Biochemist: The target is a YkgJ family cysteine cluster protein from Cytophagales.

Target sequence: MEELVVESPFTEQEICVKCGLCCDGTLFSHAVLQKGERGNLPEKIEQQYGKEGESEFFTLPCAYFEGKCTIYNQKKAVVCSAFRCQLLKTFANGDVSQKDAIKIVTDALKFKAEIYQFYKQTFGVEFKLSFRELLAELNKMSPDTDPPNVPVELLRMKCNIYQTLLIKNFKSIKTFESMIESTVE

Starting 93-residue minibinder: QKKKDEKKKKKMEKEIEKLKKILKEAIKKNRILEKILKKIEKYDHPVPDDDDDDEEELDELADILIKLYFDNEEPIDKLYEVIEKFAKQLDEN

Where do they meet?

Structural biologist: Mainly along a helical target face bearing Leu154, Met157, Asn160, Ile161 and Thr164. Both binder helices lie there, while their connecting loop reaches the target around Ser29 and Phe83. These structures are computed, so every effect on binding is a prediction, not a measurement.

Biochemist: Binder Asp63, in helix 2, forms a salt bridge with target Lys168. What affinity change is expected for the D63E variant?

Structural biologist: None to speak of is predicted. The longer glutamate makes no lasting contact, suggesting the bridge is dispensable here. The starting sequence remains the working design.

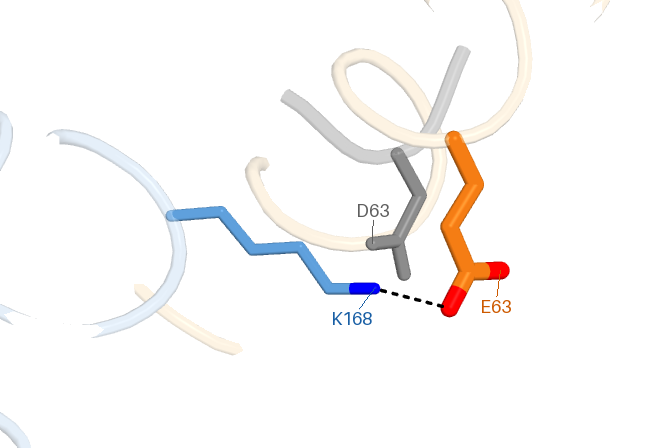
D63E near target Lys168, with the old side chain gray, the new one orange and target residues blue. Each close-up shows one of several predicted models, with close polar atoms joined by dashes; only those that persist from model to model count as bonds in the text.

Biochemist: Binder loop residue Glu41 pairs with target Arg132 and Lys171, hydrogen-bonds to Gln163 and touches Ile167. Would E41Y help or hurt the interaction?

Structural biologist: It is predicted to hurt. Tyrosine rests against the same residues without the salt bridges or hydrogen bond, so this positive patch probably prefers an acid. Glu41 stays.

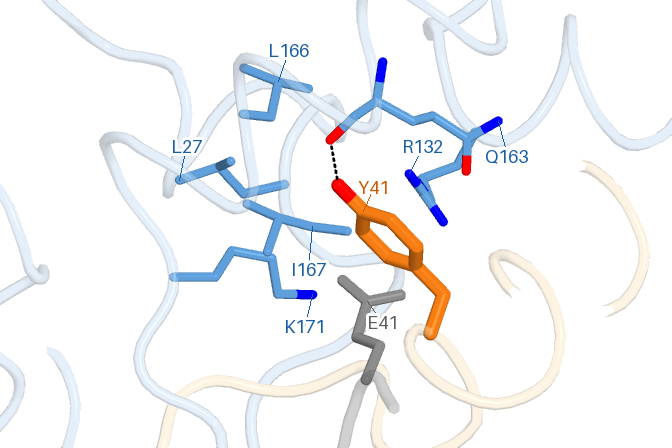
E41Y among target Arg132, Gln163, Ile167 and Lys171, with the old binder overlaid on the new pose.

Biochemist: In binder helix 2, Tyr69 and Glu73 both touch target Ile161. Does Y69Q/E73F make the association less stable?

Structural biologist: No, the modelled association becomes far more stable. Both still touch Ile161, but Gln69 hydrogen-bonds to target Thr164 and the Asn160 backbone, while Phe73 covers target Leu154 and Met157. Elsewhere, binder Lys24 gains target Asp146 and Pro148, binder Leu65 meets target Thr164, and binder Asp77 loses target Lys158. An amide beside polar groups and a ring on a greasy patch both seem apt, though neither mutation can be credited alone. This becomes the working design.

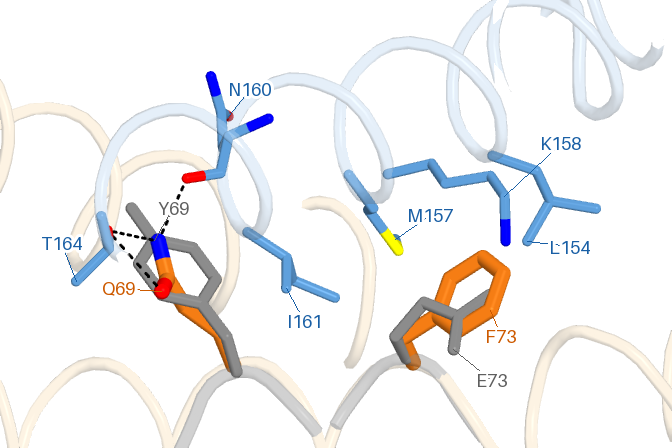
Y69Q/E73F against target Leu154, Met157, Asn160, Ile161 and Thr164.

Biochemist: Binder loop residue Asp49 initially contacts target Ala82 and Lys89, but now has no consistent partner. Will D49G let the binder engage more strongly?

Structural biologist: No, far less strongly, by prediction. Glycine has no partner either, and binder Leu37 and Leu65 lose target Thr164. Local contacts don't explain this; glycine may loosen the loop. Asp49 stays.

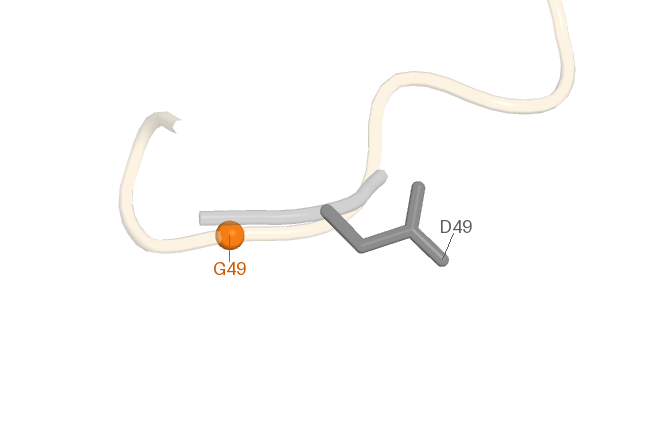
D49G, with the old binder overlaid on the new pose.

Biochemist: Binder Leu58, in helix 2, leans on target Ile173 and Phe176. With L58V, is binding predicted to drop?

Structural biologist: No, it is predicted to stay level. The shorter valine loses both contacts, so they probably contribute little. The working design is unchanged.

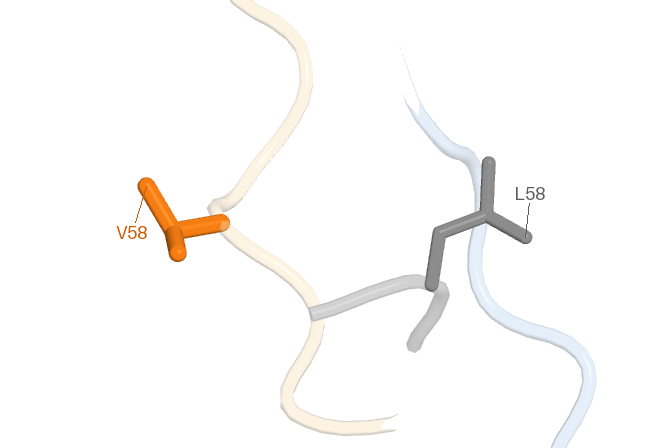
L58V, with the old binder overlaid on the new pose.

Biochemist: Binder Asp63 now both lies against and salt-bridges target Lys168. What does D63E do to affinity in this background?

Structural biologist: It sharply lowers predicted affinity. Glu63 keeps the bridge, but the binder shifts and its Lys24 loses target Asp146 and Pro148. Given the earlier neutral result, tolerance for extra length seems to depend on context. Asp63 stays.

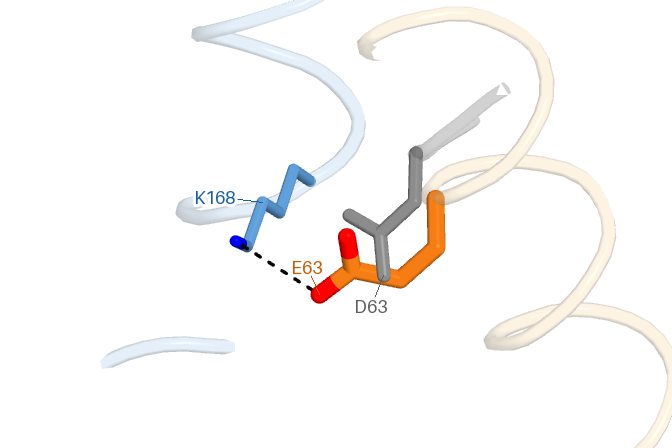
D63E beside target Lys168.

Biochemist: Binder Ala26, in helix 1, only grazes target Met157. What change is expected for A26Y?

Structural biologist: A large decrease in predicted affinity. Tyrosine contacts Met157 more fully, but the binder moves, losing contacts with target Asp146 and Thr164 through its Lys24 and Leu37. The ring may be too bulky, and Ala26 stays.

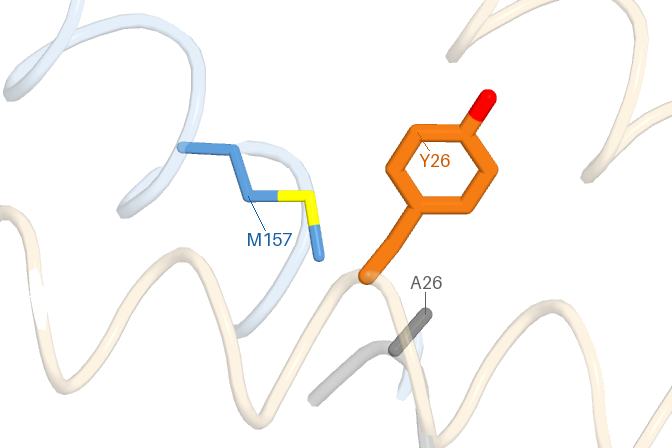
A26Y beside target Met157.

Biochemist: Binder Leu65, in helix 2, sits against target Thr164. Would L65S help or hurt?

Structural biologist: It hurts greatly in the model. Serine loses that contact and the pose changes. Leucine's size and nonpolar shape probably help seat the helix, and it is retained.

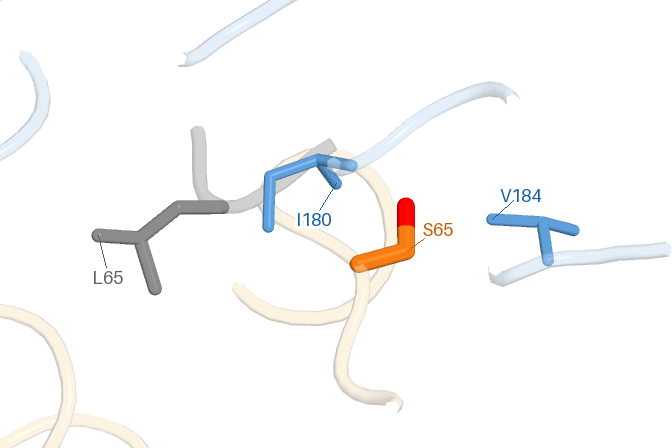
L65S near target Ile180 and Val184, with the old binder overlaid on the new pose.

Biochemist: Binder loop residue Pro48 has no regular target partner. Does P48S destabilize the association?

Structural biologist: No, computed stability is about the same. Serine also finds no partner, which may explain the tolerance. It isn't carried forward.

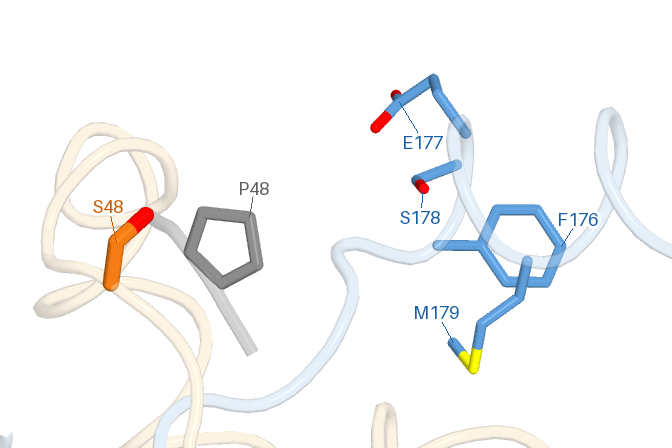
P48S near target Phe176, Glu177, Ser178 and Met179.

Biochemist: Will L58A, trimming the binder leucine that touches target Ile173 and Phe176, strengthen engagement?

Structural biologist: No, predicted engagement is about as strong. Alanine keeps only Ile173, while binder Glu55 gains a hydrogen bond to target Gln86. Again, bulk here seems unimportant. The working design keeps leucine.

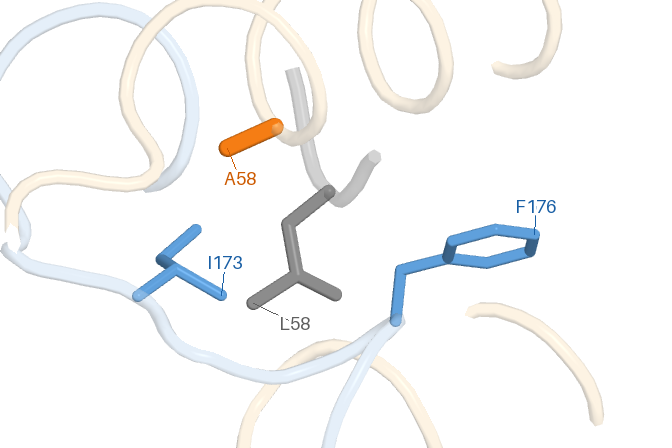
L58A beside target Ile173 and Phe176.

Biochemist: Binder Leu37, in helix 1, touches target Asn160, Gln163 and Thr164, and binder Gln69 hydrogen-bonds to Asn160 and Thr164. Assuming L37Y/Q69N, is binding predicted to drop?

Structural biologist: Yes, it is predicted to drop steeply. Tyr37 takes over those hydrogen bonds, Asn69 retains only target Ile161, and the binder shifts. Asparagine may be too short or tyrosine too large; the pair can't distinguish these. Neither is kept.

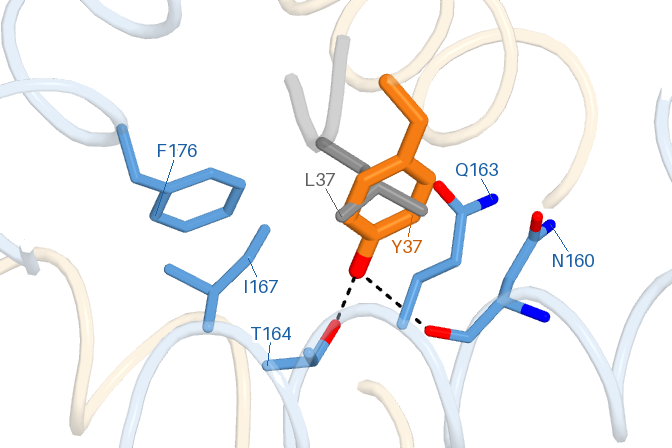
L37Y among target Asn160, Gln163, Thr164, Ile167 and Phe176.

Biochemist: What does D49P/L65Y do to affinity, replacing the binder's unpartnered loop aspartate and its leucine against target Thr164?

Structural biologist: It greatly lowers computed affinity. Pro49 brushes target Ala82 and Lys89, and Tyr65 still meets Thr164, but the pose moves. A constrained loop or an oversized ring could be responsible. Both are discarded.

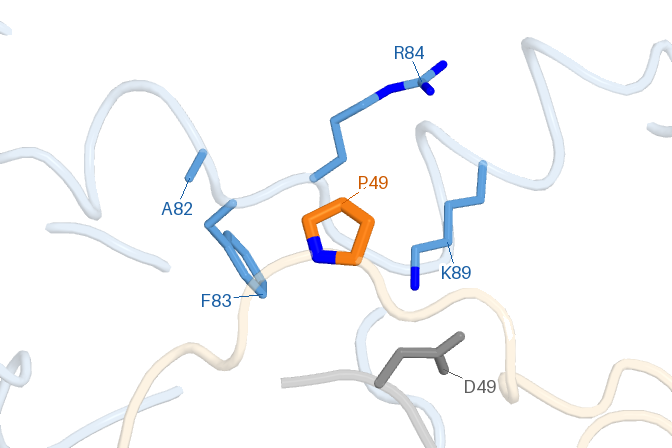
D49P near target Ala82, Arg84 and Lys89, with the old binder overlaid on the new pose.

Biochemist: Neither Asp49 nor Asp54 in the binder loop holds a target contact. What is expected for D49Y/D54R?

Structural biologist: A large decrease in modelled affinity. In a shifted pose, Tyr49 lies against target Arg84 and Lys89, while Arg54 stays unengaged. Removing negative charge near those basic residues may be costly. Both aspartates stay.

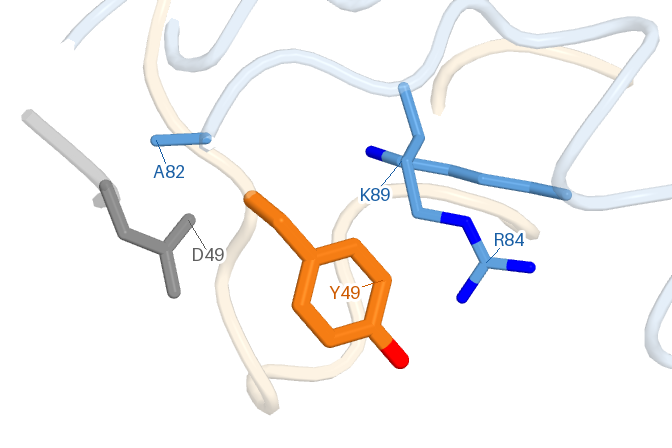
D49Y near target Ala82, Arg84 and Lys89, with the old binder overlaid on the new pose.

Biochemist: Binder Gln69 hydrogen-bonds to target Asn160 and Thr164 and touches Ile161. Would Q69H help or hurt?

Structural biologist: It is predicted to hurt badly. Histidine keeps only Ile161, and the binder repositions. As with asparagine, the hydrogen bonds vanish, suggesting that glutamine's reach and geometry matter. Gln69 stays.

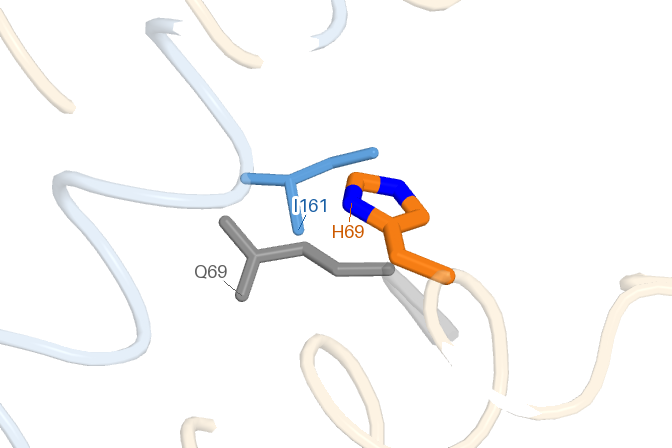
Q69H beside target Ile161, with the old binder overlaid on the new pose.

Biochemist: Binder Leu23, in helix 1, skims target Val150, while binder Leu65 meets target Thr164. Does L23E/L65D make the association less stable?

Structural biologist: Yes, far less stable by prediction. The binder can't be placed reliably, so its new contacts are unknown. Charges at these nonpolar positions may disturb the interface or the binder's fold. Both leucines stay.

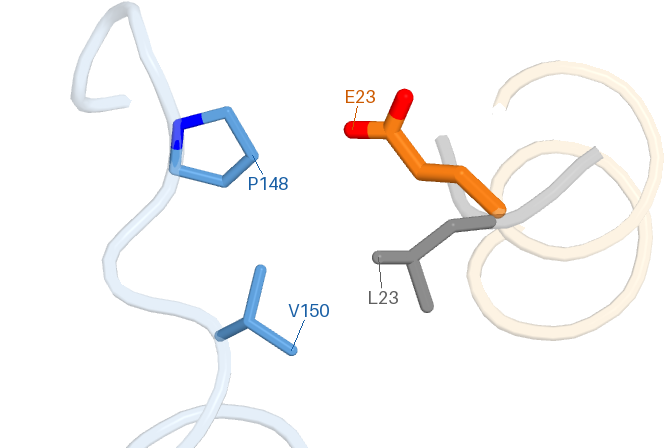
L23E near target Pro148 and Val150, with the variant overlaid on the earlier pose.

Biochemist: Binder Asn30, in helix 1, touches target Met157 and hydrogen-bonds to Asn160. Binder loop residue Asp44 touches target Phe28, hydrogen-bonds to Ser29 and His30, and salt-bridges Arg132. With N30D/D44A, is binding predicted to drop?

Structural biologist: Yes, a severe drop is predicted, with no trustworthy placement. Alanine cannot reproduce Asp44's polar side-chain interactions, a plausible cause, though Asp30's charge may contribute. Neither is adopted.

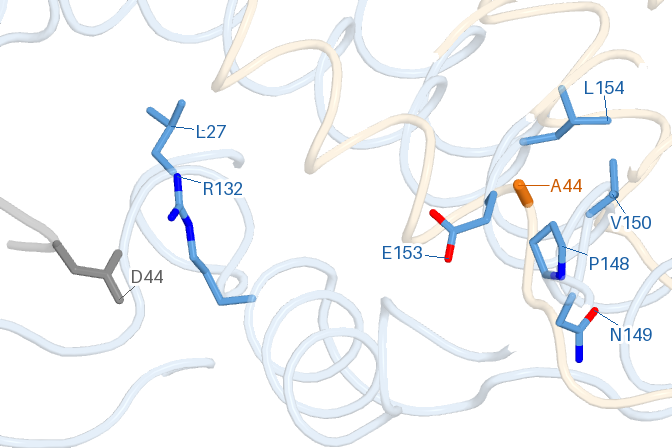
D44A with target Leu27, Arg132 and Glu153, with the variant overlaid on the earlier pose.

Biochemist: Binder Ile76, in helix 2, rests on target Leu154. Will I76A let the binder engage more strongly?

Structural biologist: Yes, more strongly in the model. Alanine scarcely reaches Leu154, but binder Phe73 gains contact with target Lys158. Less bulk may let that ring settle. This becomes the working design.

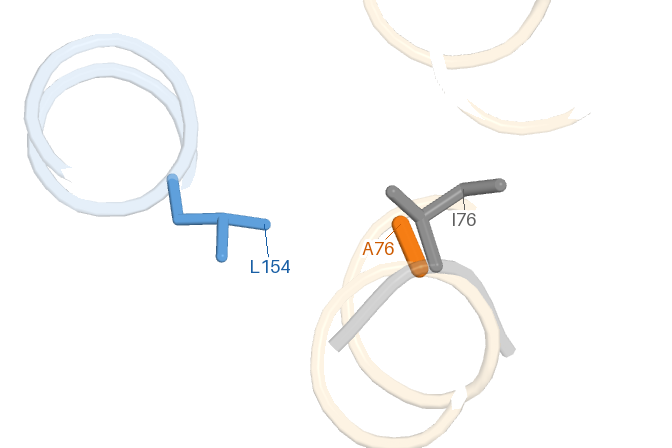
I76A beside target Leu154.

Biochemist: Which design is best overall?

Structural biologist: Y69Q/E73F/I76A, predicted to bind far better than the start, with a confidently modelled interface.

Its sequence: QKKKDEKKKKKMEKEIEKLKKILKEAIKKNRILEKILKKIEKYDHPVPDDDDDDEEELDELADILIKLQFDNFEPADKLYEVIEKFAKQLDEN

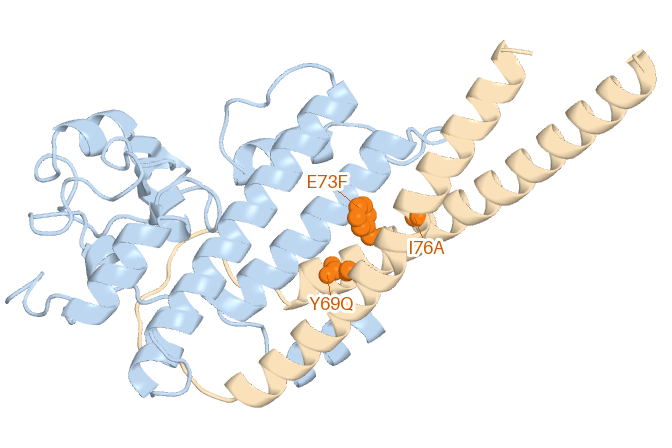
The final complex, with the target pale blue, the binder pale orange and the Y69Q/E73F/I76A side chains as orange spheres.

Biochemist: So what does this target want from a binder?

Structural biologist: The predictions favor nonpolar cover for its helical face, with well-placed hydrogen bonds. On the binder, that means Gln69 reaching target Asn160 and Thr164, Phe73 over the hydrophobic patch, small residues at 26 and 76, and leucine at 65. In the loop, they favor acidic Glu41 facing target Arg132 and Lys171, and Asp49, which salt-bridges target Arg84 and Lys89 in the final model. Binder Leu23, Asn30, Leu37 and Asp44 also look worth keeping, though their evidence, like Phe73's, comes from paired mutations.

Binder positions 48 and 58 appear tolerant. The predictions argue against rings at 26, 41 or 69, stripping the loop's acids, polar replacements for Leu65, and lengthening Asp63 once Gln69 and Phe73 are present.